# A nanobody against a Mesorhizobium head-tail adaptor protein

The target is a head-tail adaptor protein from Mesorhizobium, or possibly one domain of it.

Target sequence: MTGAGDLDRRIELQSATINNSADYNEEVLTWATYASPWAKMEFHSSTESEASARQYAEMGLFFTIRWRPGVDPKHRLIFEDGTYEILGRPREIGRRQFLKLQARLIE

Starting nanobody: QVQLVESGGGLVQAGGSLRLSCAASGFTSRIRIVHWYRQAPGKEREWVAAIFLRGGSTHYADSVKGRFTISRDNAKNTVYLQMNSLKPEDTAVYYCNVVAYGPGGSFTNYWGQGTQVTVSS

Co-folded model of the target and the binder:
Amino acid sequence: MTGAGDLDRRIELQSATINNSADYNEEVLTWATYASPWAKMEFHSSTESEASARQYAEMGLFFTIRWRPGVDPKHRLIFEDGTYEILGRPREIGRRQFLKLQARLIE
Amino acid sequence: QVQLVESGGGLVQAGGSLRLSCAASGFTSRIRIVHWYRQAPGKEREWVAAIFLRGGSTHYADSVKGRFTISRDNAKNTVYLQMNSLKPEDTAVYYCNVVAYGPGGSFTNYWGQGTQVTVSS
């Protein structure tokens, strides 16, 4: 069970704003940090019923944070020097105690 | 051609130490993260430790924290797992996993073949 003392990594949660460029019809995404919560970091298990696909299996991180509203799969996550997309809907743990995010490195 | 070669496994008595190595070759782009995983007979593979090579930060599963140390050799593409105070429950095949930019234009996981660690009581 995740407790508050287990949240020992800092992450940034970001959302995008669509901005037009100087060029006609070009959309530009601008990402901004809306929260910097503490998180517990866990790594994706490779034995998740697909042993034959091990060589190229996607590696995802799981971050557990204190529950908060408004975390959306379209958002992204910054951890250390990496940018991660959020995979699927955030998973609530307990009754609004924690939120578990699955992340995948994209840059 | 990408290759990962684990070494350093073996038989050791409880309380002993082993150092595992993961030698990486053939990567044309920067390796971002190296993990160690382990799998005991009849159990799911579990994460053990990670090193983020860009910033050098290290991370450990609670079951090994304080006993195991992951590190890298700056002059080589080699990552180590120093395992101290070994217990019978550490018995497993240990796998190296590398996260690097793959041929499909995205980050990909690469796995080694594994090295057996057996801790006798």

The site spans several strands and their adjoining loops. It mixes hydrophobic target residues, such as Met41, Phe43, Met59, Phe79 and Leu105, with charged ones, such as Arg9, Glu80 and Asp81. Numbering runs sequentially along each chain and follows no antibody scheme.

All structures here are computed, and every effect on binding is inferred from those models, not measured. Each step alters the best design so far and is compared with it.

## CDR3 and CDR1 at the edge of the site

Step 1. The binder's Asn109, in CDR3, rests against target Met59. What does N109D do?

Prediction: It destabilizes the complex, and the model no longer places the binder reliably. A negative charge may be costly beside a nonpolar methionine. The starting design stays.

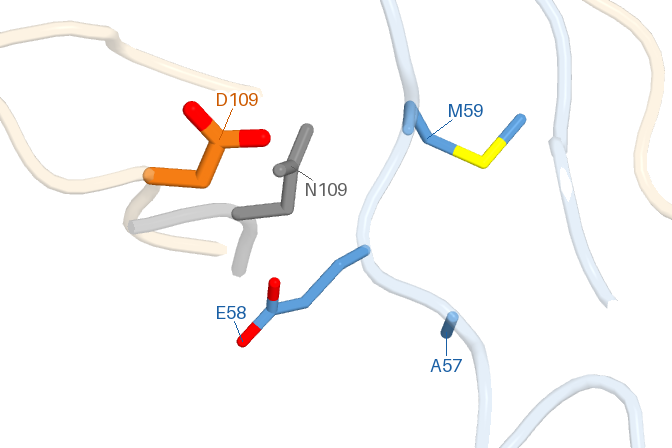
N109D near target Ala57, Glu58 and Met59, with the old side chain gray, the new one orange and target residues blue. Only one of the repeated predictions is pictured each time, with dashes for its possible hydrogen bonds; the text follows the consensus of the predictions, so the two can differ.

Step 2. In CDR1, Arg32 lies against target Leu105. Can histidine take its place, as R32H?

Prediction: The substitution is computed to be unfavorable, leaving the pose uncertain, and is dropped. Histidine may lack the reach and positive charge that suit this acidic neighborhood.

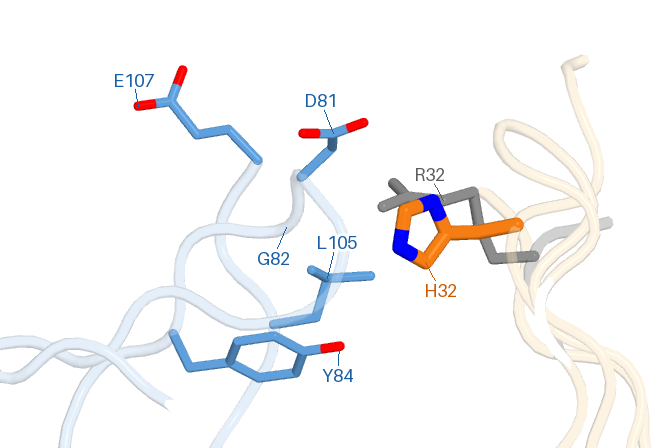
R32H near target Asp81, Leu105 and Glu107.

Step 3. Thr108, in CDR3, touches target Tyr56. How does T108E fare?

Prediction: It is tolerated, but brings no gain and is not kept. Glu108 finds no lasting partner, while the binder's Trp111 picks up Tyr56, perhaps compensating.

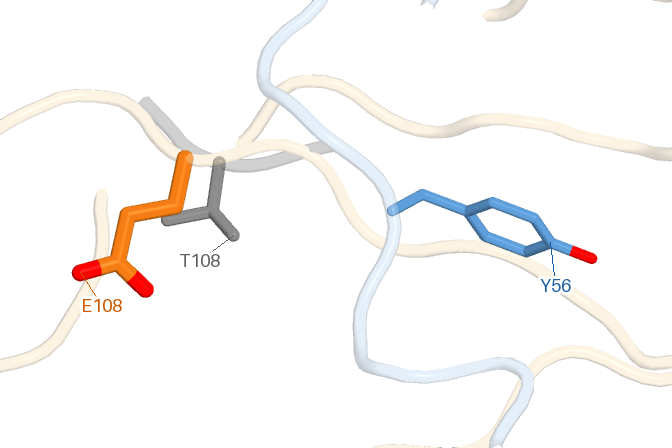
T108E beside target Tyr56.

## The face over target Phe43

Step 4. Ala50, in CDR2, sits against target Phe43, while Ser106, in CDR3, has no consistent contact. What follows from A50F with S106N?

Prediction: The pair is strongly damaging and is discarded, with no dependable pose emerging. A phenyl ring could crowd Phe43, although the two effects cannot be separated.

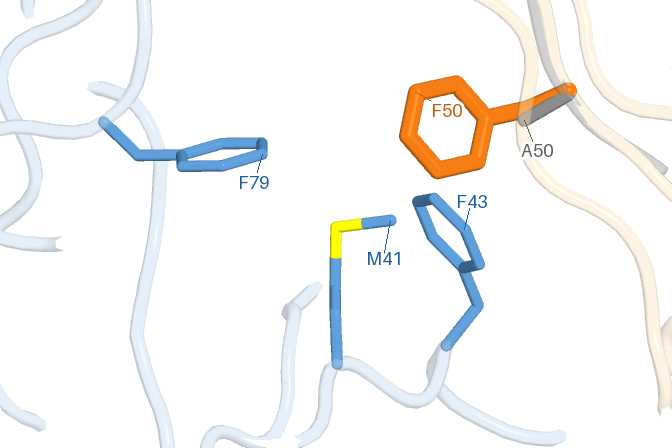
A50F laid onto the earlier design's pose, near target Met41, Phe43 and Phe79.

Step 5. His35, in CDR1, touches target Phe43. His59, in CDR2, hydrogen-bonds to target Arg9 and lies against it and Met41. What happens with H35W and H59Y together?

Prediction: They stabilize the complex, and this becomes the best design so far. Trp35 reaches target Leu61 as well as Phe43. Tyr59 still leans on Arg9 and Met41 but hydrogen-bonds to target Glu80, which the binder's Phe52 now also touches. Larger rings may cover the surface better, though neither can be credited alone.

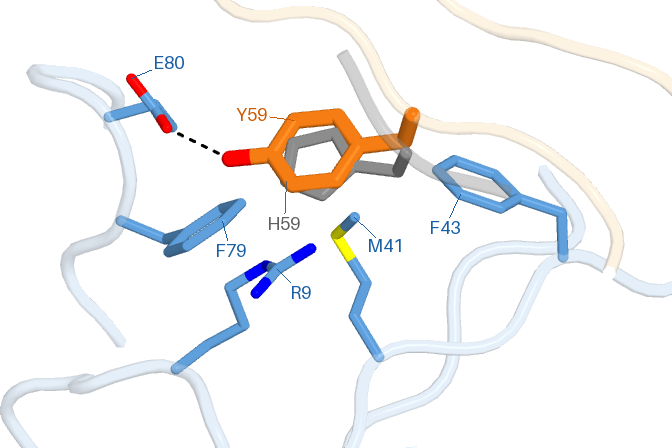
H59Y among target Arg9, Met41, Phe79 and Glu80.

## The base of CDR3

Step 6. The binder's Asn109 still meets target Met59, and its neighbor Tyr110 has no regular partner. What do N109D and Y110F do together?

Prediction: The combination is computed to be highly unfavorable and is set aside. The binder's placement becomes doubtful, and step 1 makes the aspartate the likelier cause.

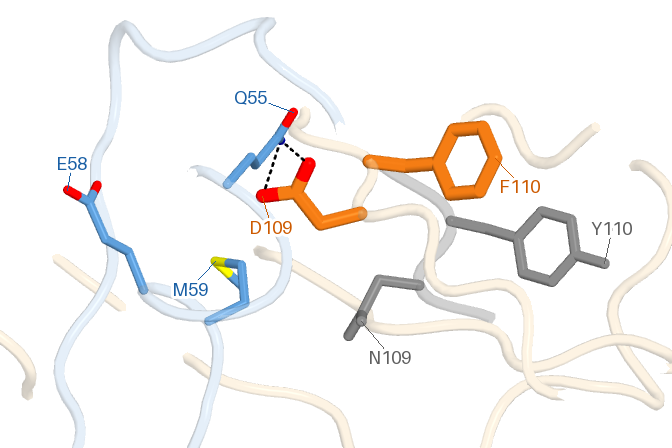
N109D and Y110F near target Gln55, Glu58 and Met59.

Step 7. What about N109D alone in this background, again replacing the asparagine that touches target Met59?

Prediction: It sharply destabilizes the complex, again without a trustworthy pose, and is rejected. Aspartate is nearly the size of asparagine, so charge is the likely problem, possibly worsened by nearby target Glu58.

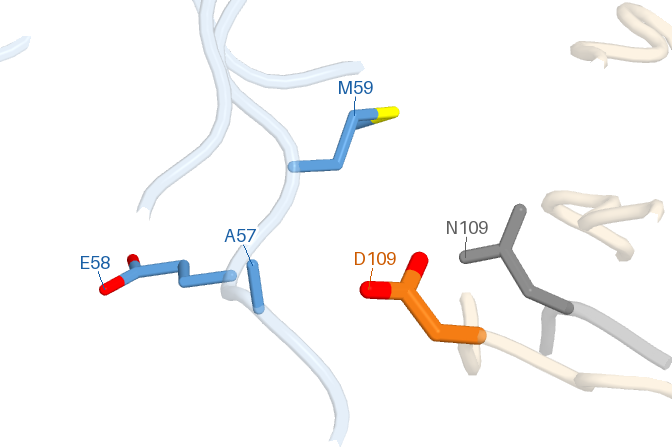
N109D beside target Ala57, Glu58 and Met59.

Step 8. And Y110F alone, which removes a hydroxyl from a residue with no persistent target contact?

Prediction: The effect is neutral, so Tyr110 stays. Phe110 is equally detached, although the binder's Glu44 gains a contact with target Thr47. This supports blaming the aspartate in step 6.

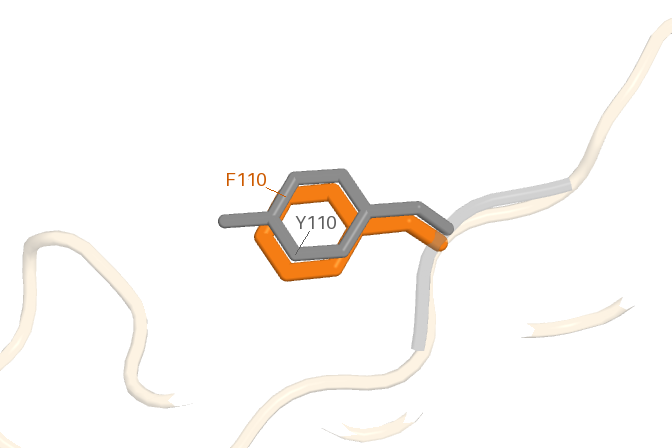
Y110F, with no target residue close enough to be drawn.

## CDR1 and CDR2 across the strands

Step 9. The binder's Arg32 now hydrogen-bonds to the backbone of target Glu107 besides touching Leu105. Tyr59 contacts target Arg9, Met41 and Glu80. What comes of R32H with Y59H?

Prediction: The pair is severely damaging, yields no reliable pose and is not kept. His59 was compatible with the starting pose, so suspicion falls mainly on losing Arg32, though this step cannot divide the blame.

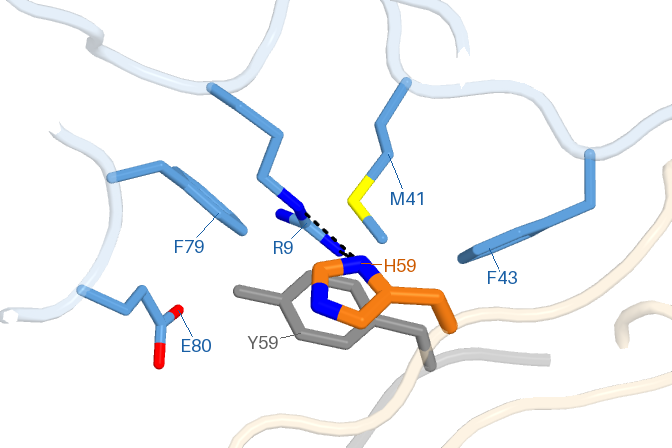
Y59H among target Arg9, Met41, Phe79 and Glu80.

Step 10. The binder's Ala50 offers target Phe43 only a methyl group. How does A50D fare?

Prediction: It is computed to be very unfavorable, with the docking left unresolved, and alanine stays. A carboxylate buried against an aromatic ring would probably lose water without gaining a partner.

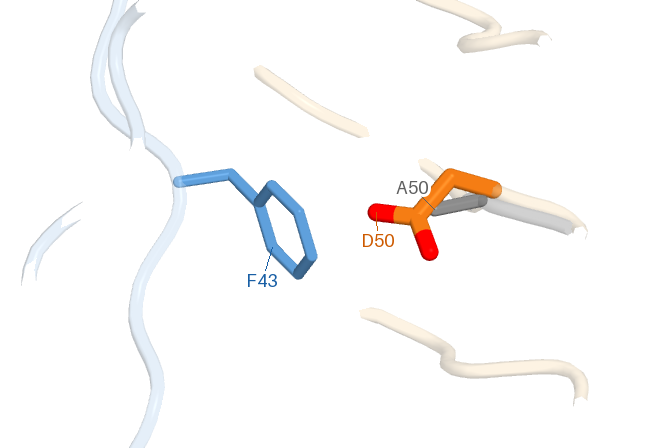
A50D laid onto the earlier design's pose, beside target Phe43.

Step 11. Arg32 meets target Leu105 and Glu107, and Asn109 meets target Met59. What if R32H and N109D are combined?

Prediction: Together they greatly destabilize the complex and are dropped. No dependable pose appears, consistent with each substitution's effect alone.

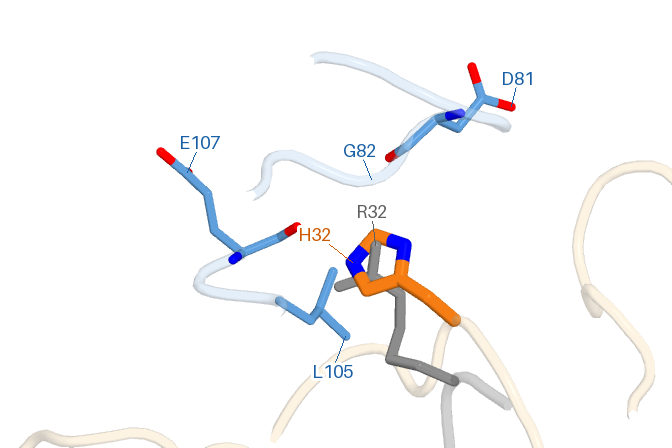
R32H near target Asp81, Leu105 and Glu107.

Step 12. The binder's Trp35 covers target Phe43 and Leu61. What does the much smaller side chain of W35V do?

Prediction: It is advantageous and gives a new best design so far. Val35 keeps Phe43 but gives up Leu61. The binder's Ile33 now reaches Phe43, its Trp47 touches target Glu42, and its Arg45 forms a backbone-to-backbone hydrogen bond with target Ser46. A compact hydrophobic residue may let the surrounding surfaces settle closer.

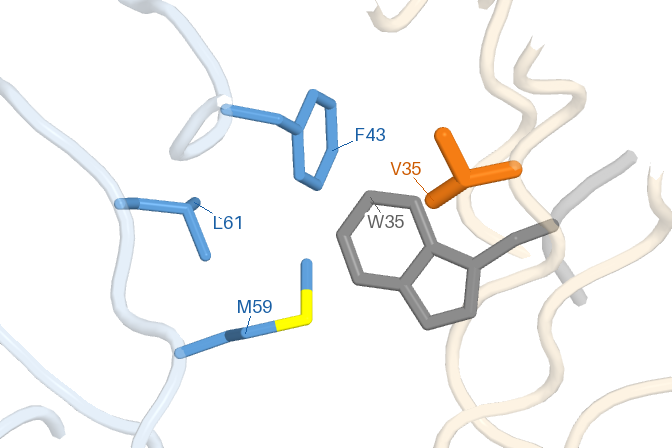
W35V near target Phe43, Met59 and Leu61.

Step 13. The binder's Tyr59 now hydrogen-bonds to target Arg9 and Glu80, and also touches Met41 and Phe79. What is the effect of Y59L?

Prediction: The substitution is computed to be favorable and is carried forward. Leu59 lies against Arg9, Met41 and Phe43. Its side chain cannot hydrogen-bond, and the binder's Phe52 loses Glu80, but the backbone of binder Thr58 now bonds to Arg9. Nonpolar fit seems to matter more here than the bonds histidine or tyrosine offers.

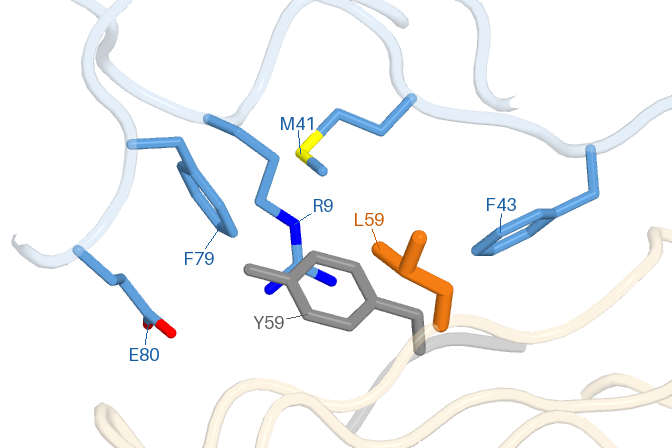
Y59L among target Arg9, Met41, Phe43, Phe79 and Glu80.

## The CDR2 loop and the CDR3 aromatic

Step 14. Phe52 contacts target Met41, Phe43, Leu61 and Phe79, while Arg54 hydrogen-bonds to the backbone of target Asp81. What do F52L and R54Y do?

Prediction: They are heavily damaging and are discarded. Leu52 retains only Met41 and Phe79, and Tyr54 rests on Asp81 and Gly82 without the hydrogen bond. The binder's Arg32 loses its bond to target Glu107, and its Tyr37 and Trp111 leave target Met59. Either substitution could be responsible.

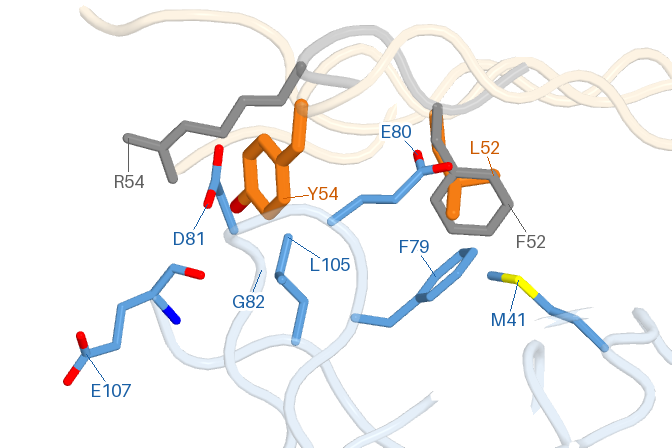
F52L and R54Y near target Met41, Phe79, Asp81 and Gly82.

Step 15. Gly55, in CDR2, only grazes target Glu80. What does G55F change?

Prediction: It is tolerated without benefit, so glycine stays. Phe55 lies against Glu80 and Asp81, but the binder's Tyr37 and Trp111 lose target Met59, and its Phe52 loses target Leu61. The gains and losses may cancel.

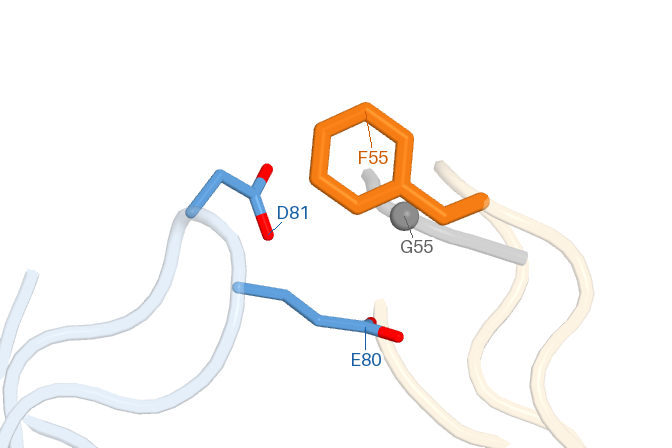
G55F beside target Glu80 and Asp81.

Step 16. Ala50 touches target Phe43, and the binder's Phe107, in CDR3, lies along target Leu105, Ile106 and Glu107. How do A50I and F107Y fare?

Prediction: The pair strongly destabilizes the complex and is not kept. Both new residues retain their partners, but the pose shifts. Binder Gly55 gains a backbone hydrogen bond to target Glu80, and binder Leu59 reaches target Glu42. Meanwhile, the binder's Phe52, Trp47 and Tyr37 lose target Phe43, Glu42 and Met59, respectively. Isoleucine may wedge the surfaces apart, but neither substitution is tested alone.

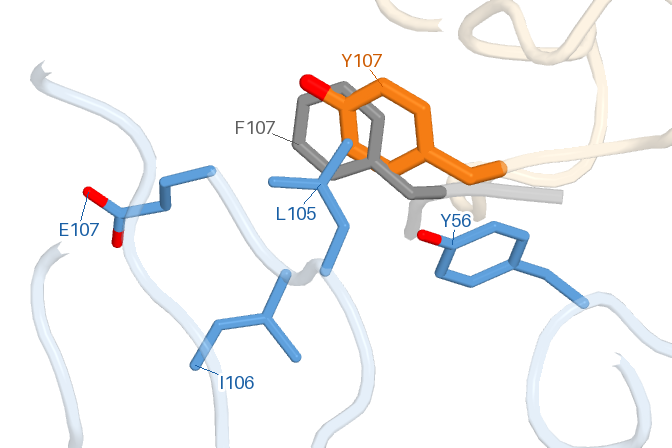
F107Y near target Tyr56, Leu105, Ile106 and Glu107.

## The whole interface

The best design overall comes from step 13 and differs from the start by H35V and H59L. It is predicted to form a far more favorable complex, with a confidently modelled interface.

Final nanobody: QVQLVESGGGLVQAGGSLRLSCAASGFTSRIRIVVWYRQAPGKEREWVAAIFLRGGSTLYADSVKGRFTISRDNAKNTVYLQMNSLKPEDTAVYYCNVVAYGPGGSFTNYWGQGTQVTVSS

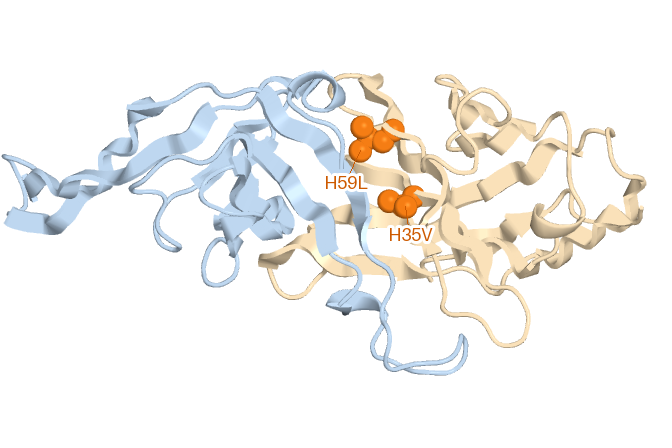
The final complex, with the target pale blue, the binder pale orange and side chains that differ from the start as orange spheres.

What does this target want? The predictions favor a close-fitting nonpolar surface around target Phe43, supplied by the binder's Ile33, Val35, Trp47, Ala50, Phe52 and Leu59. Valine is preferred to tryptophan at 35, and leucine to tyrosine at 59. Position 50 appears best left small and uncharged, although its bulky replacements are tested only in pairs.

Around that center, the models favor keeping binder Arg32 for target Leu105 and the Glu107 backbone. The binder's Arg54, Ser57 and Thr58 backbone hydrogen-bond to the target's Asp81 backbone, Glu80 and Arg9, respectively. Binder Phe107 covers the target's C-terminal strand, while binder Tyr37 and Trp111 flank target Met59.

The predictions argue against aspartate at binder positions 50 and 109 and histidine at 32, and show no gain from T108E, Y110F or G55F.